# Side-chain replacements in a nanobody against a Terriglobia ferredoxin

The nanobody covers a patch of strands and loops on a ferredoxin from Terriglobia, where acidic and basic side chains lie beside hydrophobic ones. All structures and outcomes here are computed by comparing modelled interfaces, and none is measured.

Target: MSAAASRARRPTAKTGASTIHKIELDTPDGRHTIECEDSEFVWNAAARAGLRLPSICHQGRCLTCAAKLLKGEVDQAAAVSYFEADRAAGFTLLCTARPRTDLVIETHQQDAMRKHRQAEGLPAPYA

Starting nanobody: QVQLVESGGGLVQAGASLRLSCAASGSTSGIRIREMGWYRQAPGKQRELVAAIRYYRSRTNYADSVKGRFTISRDRAKNMVYLQMNSLKPEDTAVYYCNFEYYDGEDELNSWGQGTQVTVSS

Numbering runs sequentially along each chain rather than by an antibody scheme. Replaced binder positions lie in CDR1 (32–35), CDR2 (54–59) and CDR3 (103–106). Both chains have a Glu106. Each round builds on, and is compared with, the best design so far.

1. Binder Tyr56 lies against target Lys68, Leu70 and Glu106. Arg57 pairs with that glutamate and hydrogen-bonds to the target backbone, while binder Glu106 grazes target Lys71. What does Y56N+R57I+E106Q do? Prediction: The variant is less likely to bind, by the model. It has no reliable placement, so contacts cannot single out a cause.

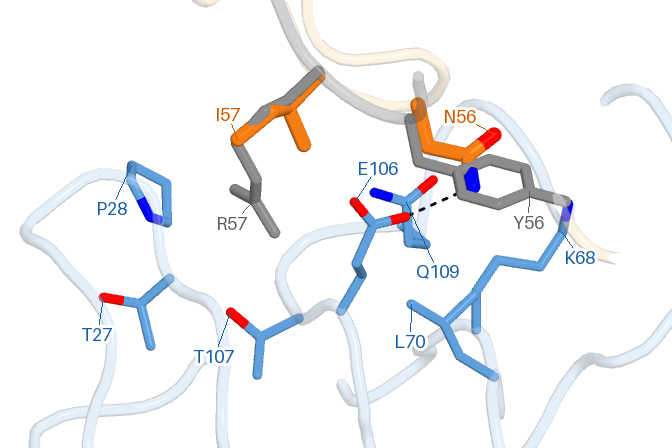
Y56N+R57I near target Pro28, Leu70 and Glu106, with old side chains gray, new ones orange and target residues blue. Throughout, dashed lines are the polar contacts of just the one model drawn; the text goes by what most predictions agree on, which may be fewer bonds.

2. Binder Arg59 forms a salt bridge with target Asp26, and Tyr56 covers target Leu70. How does Y56E+R59F fare? Prediction: It is expected to hurt, and the starting design stays. The binding mode is uncertain, but a new carboxylate may be repelled by target Glu106.

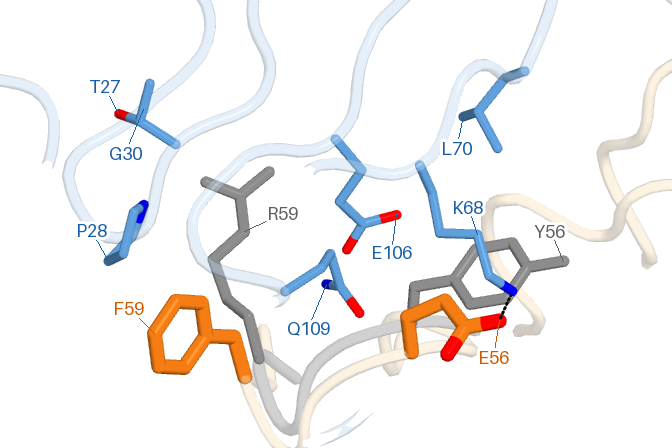
Y56E+R59F near target Pro28, Lys68 and Glu106.

3. Binder Arg57 and Arg59 pair with target Glu106 and Asp26, respectively. What follows from R57I+R59L? Prediction: The pair is predicted to be highly advantageous and is carried forward. Both new side chains touch target Pro28, Ile57 also rests on target Glu106, and binder Glu35 gains a salt bridge to target Arg31. Covering the proline ring probably repays the lost charge pairs.

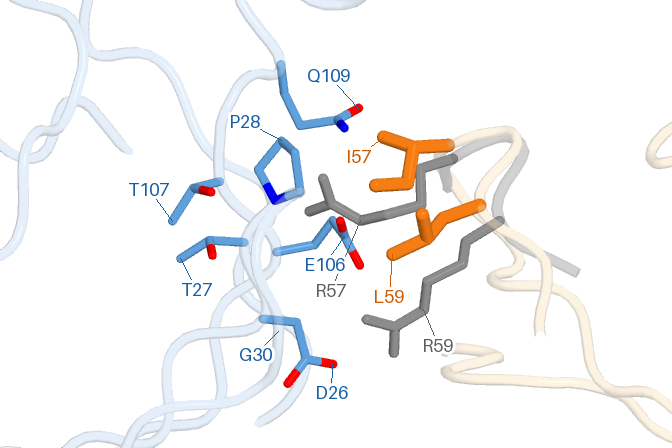
R57I+R59L near target Asp26, Pro28 and Glu106.

4. Binder Arg32 and Tyr56 both contact target Leu70, and Tyr56 also meets target Lys68 and Glu106. What is the effect of R32F+Y56L? Prediction: Predicted affinity is much lower, with no dependable binding mode. Although a leucine is nearby, this edge of the patch may need polar groups.

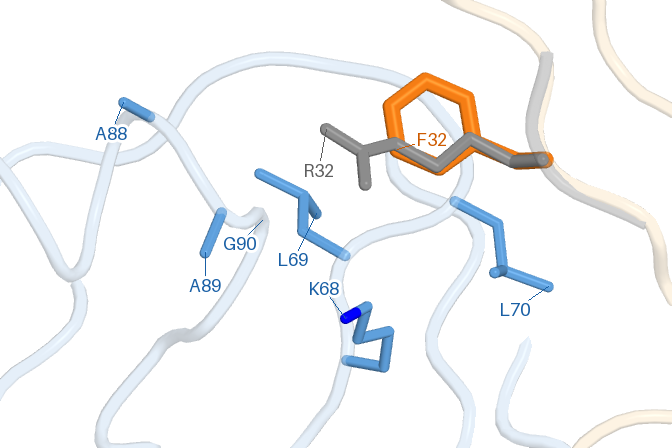
R32F near target Lys68, Leu69 and Leu70.

5. Binder Arg32 rests on target Leu70, and Leu59 on target Pro28. How does R32S+L59R compare? Prediction: It is expected to hurt badly, and the model cannot place it reliably. Serine may be too short to cover Leu70, though either replacement could be responsible.

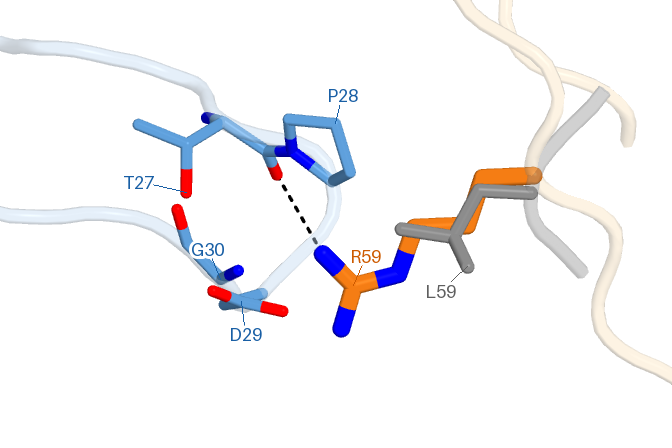
L59R near target Pro28, Asp29 and Gly30.

6. Binder Arg34 forms salt bridges with target Glu24 and Asp26, and binder Glu106 brushes target Lys71. What happens with the charge reversals R34E+E106K? Prediction: They are predicted to destabilize the complex strongly. No trustworthy structure emerges, plausibly because each now faces target side chains of its own charge.

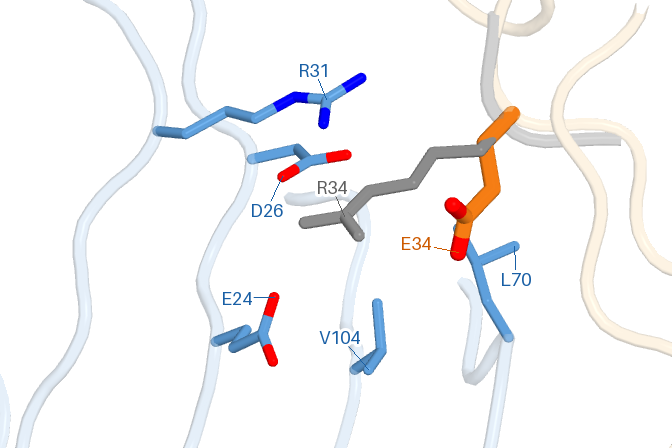
R34E near target Glu24, Asp26 and Arg31.

7. Binder Arg54 pairs with target Asp26 and Glu106 and bonds to the backbone of target Thr27, while Arg32 touches target Leu70. What does R32T+R54K bring? Prediction: Binding is far less likely, by the model, and the placement is uncertain. Lysine keeps the charge at 54, so altered hydrogen-bond geometry or the shorter residue at 32 may be the cause.

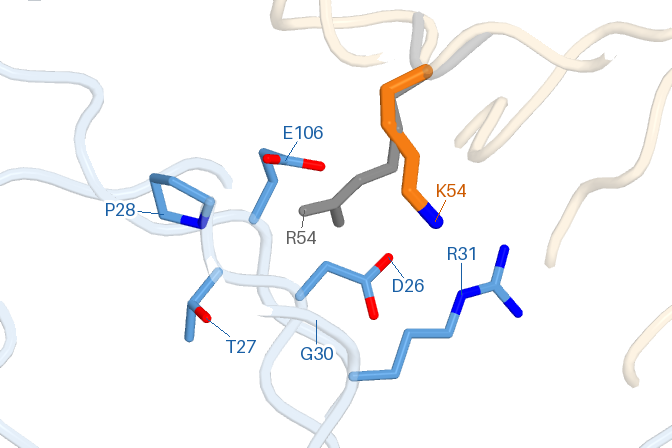
R54K near target Asp26, Thr27 and Glu106.

8. With binder Arg54 still paired to target Asp26 and Glu106, and Leu59 on target Pro28, how does R54H+L59R fare? Prediction: It is expected to help and becomes the best design so far. His54 lies against target Asp26 and Arg31. Arg59 hydrogen-bonds to the backbone of target Pro28 and Asp29, and Ile57 shifts from Pro28 to Asp26 and Thr27. These contacts may outweigh the lost salt bridges. L59R also appeared in round 5, so its effect evidently depends on its partner or R32S was the problem there.

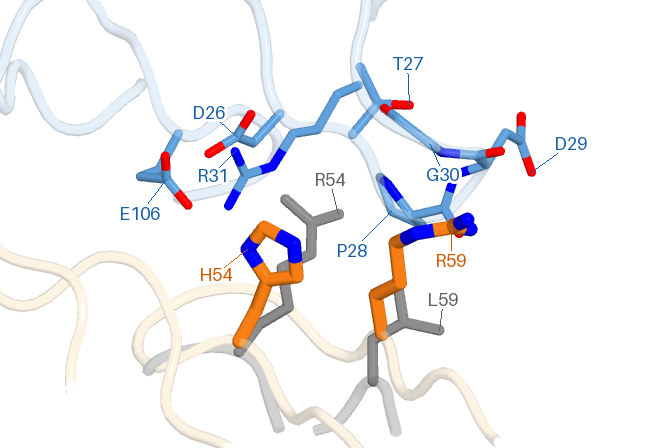
R54H+L59R near target Asp26, Pro28, Asp29 and Arg31.

9. Binder Arg32 touches target Leu70 and bonds to its backbone. Tyr56 covers target Lys68, Leu70 and Glu106, and Tyr103 covers target Leu70, Lys71 and Val104. What comes of R32K+Y56N+Y103F? Prediction: Predicted affinity is higher, and all three are kept. Lys32 bonds to the backbone of target Leu69, Asn56 hydrogen-bonds to target Glu106, and Phe103 keeps the tyrosine's contacts. Ile57 and Arg59 both settle onto target Pro28. The new polar bonds may contribute, but none is isolated, and Y56N was also in the unfavorable round 1.

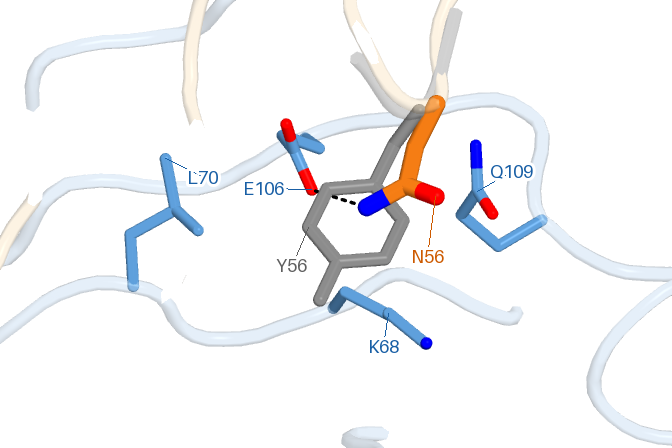
Y56N near target Lys68, Leu70, Glu106 and Gln109.

10. Binder His54 rests on target Asp26, Gly105 skims target Leu70, and binder Glu106 lies against target Lys71. What does H54R+G105Y+E106D do? Prediction: The combination is predicted to be severely damaging. Arg54 bonds to the backbone of target Thr27 but regains no salt bridge and sits near target Arg31, which probably repels it. Tyr105 adds little contact, and Arg59 loses its packing on target Pro28 and its bond to Asp29.

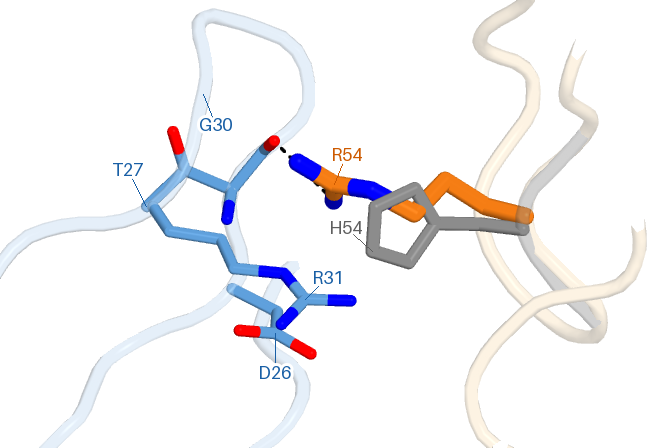
H54R near target Asp26, Thr27 and Arg31.

11. Binder Glu35 pairs with target Arg31, and binder Glu106 contacts target Lys71. How does shortening both, E35D+E106D, turn out? Prediction: It is expected to hurt. Both interactions survive, although Arg59 slips off target Pro28. The local contacts do not explain the decline.

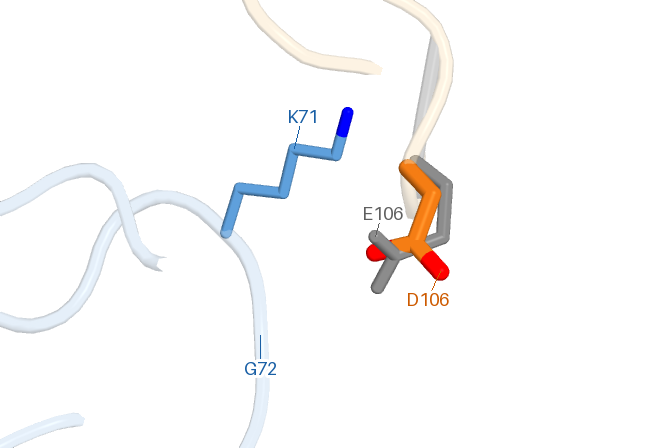
E106D near target Lys71 and Gly72.

12. Binder Arg34 bridges target Glu24 and Asp26, while binder Glu106 meets target Lys71. What is the result of R34H+E106Y? Prediction: Predicted affinity falls steeply, and no binding mode is convincing. Histidine, shorter and mostly neutral, probably cannot engage both acids.

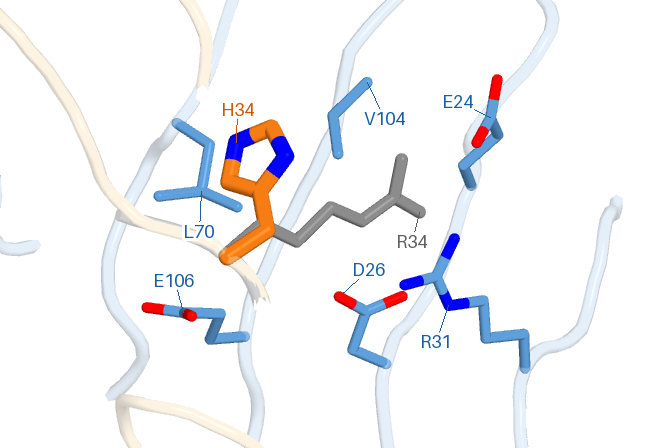
R34H near target Glu24, Asp26 and Arg31.

13. Besides its salt bridges, binder Arg34 packs against target Arg31 and Leu70, and Asn56 bonds to target Glu106. What about R34Y+N56V? Prediction: This variant is much less likely to bind, by the model. Its placement is unreliable, but tyrosine lacks the charge and valine the hydrogen-bonding side chain, so both losses may count.

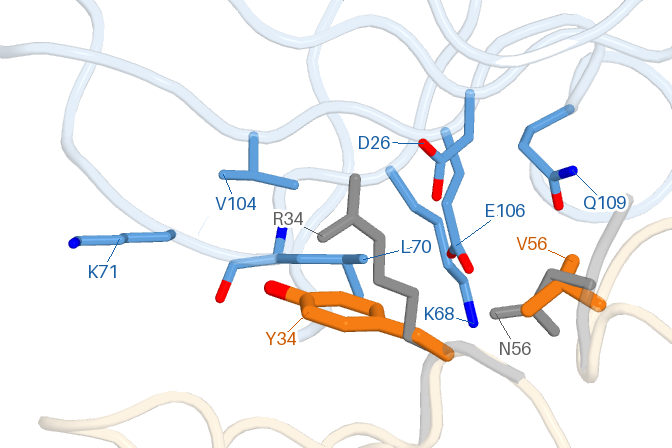
R34Y+N56V near target Asp26, Leu70 and Glu106.

14. Binder Lys32 bonds to the backbone of target Leu69, while Arg34 and His54 both meet target Asp26. How does K32M+R34T+H54W compare? Prediction: A large destabilization is predicted, with no credible binding mode. Removing positive charges opposite the acids and the backbone carbonyl is a likely cause, and tryptophan may add crowding.

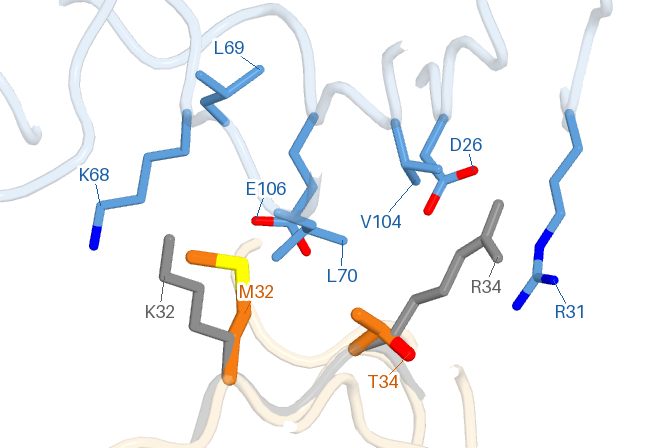
K32M+R34T near target Asp26, Leu69 and Leu70.

15. Binder Asn56 bonds to target Glu106, and Ile57 spans target Asp26, Thr27, Pro28, Glu106 and Thr107. What does N56G+I57V change? Prediction: Predicted affinity is lower. Gly56 makes backbone bonds to target Glu106 and Gln109, but Val57 no longer reaches Thr107. The smaller pair probably fills the interface less well.

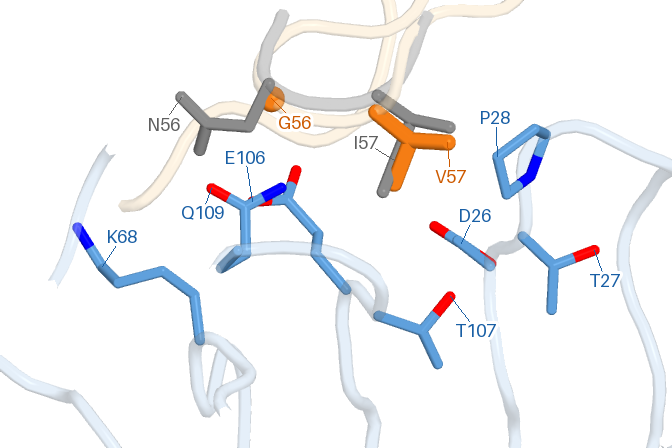
N56G+I57V near target Pro28, Glu106, Thr107 and Gln109.

16. Binder Lys32 and Arg59 bond to the target backbone at Leu69 and at Pro28 and Asp29, respectively, while Ile33 grazes target Glu106. What follows from K32F+I33K+R59N? Prediction: It is predicted to be very damaging and cannot be placed with confidence. Phenylalanine cannot make the lysine's bond, and asparagine may fall short of the loop.

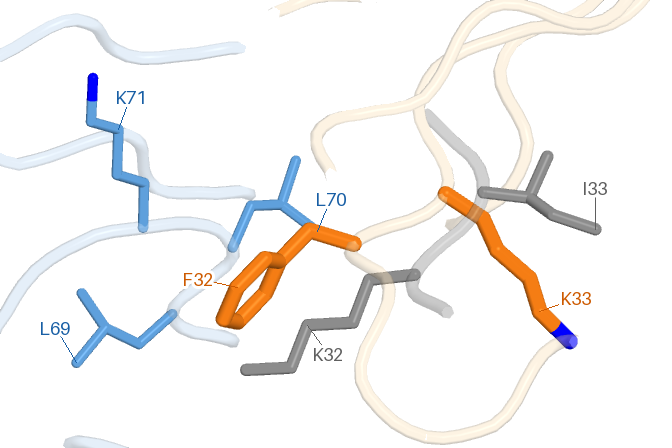
K32F+I33K near target Leu69, Leu70 and Lys71.

The best design overall comes from round 9 and differs from the start by R32K+R54H+Y56N+R57I+Y103F, with position 59 back at arginine. By the model, it is far more likely to bind than the start, and its interface is confidently placed.

Final nanobody: QVQLVESGGGLVQAGASLRLSCAASGSTSGIKIREMGWYRQAPGKQRELVAAIHYNISRTNYADSVKGRFTISRDRAKNMVYLQMNSLKPEDTAVYYCNFEYFDGEDELNSWGQGTQVTVSS

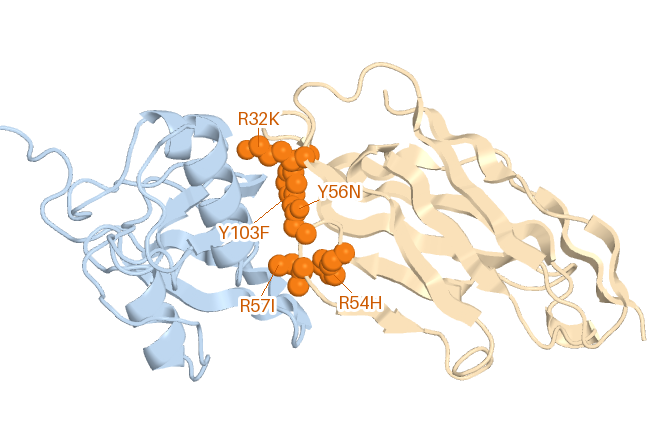
The final complex, with the target pale blue, the binder pale orange and side chains that differ from the start as orange spheres.

What does this target want from a binder? Replacements always came in groups, so each preference is an inference. Across the charged strand, the predictions favor binder Arg34 facing target Glu24 and Asp26, with Glu35 and Glu101 facing target Arg31. Around target Leu70 they favor a long basic residue at binder position 32 and an aromatic ring at 103, with binder Glu106 beside target Lys71.

In CDR2, they favor isoleucine at 57 over the target's Pro28 loop and arginine at 59 bonding to its backbone, though leucine also served there. His54 against target Asp26 and Asn56 bonded to target Glu106 suit this arrangement. The predictions argue against replacing Arg34, putting uncharged residues at 32, restoring Arg54 once the neighboring positions have changed, or trimming 56 and 57 together.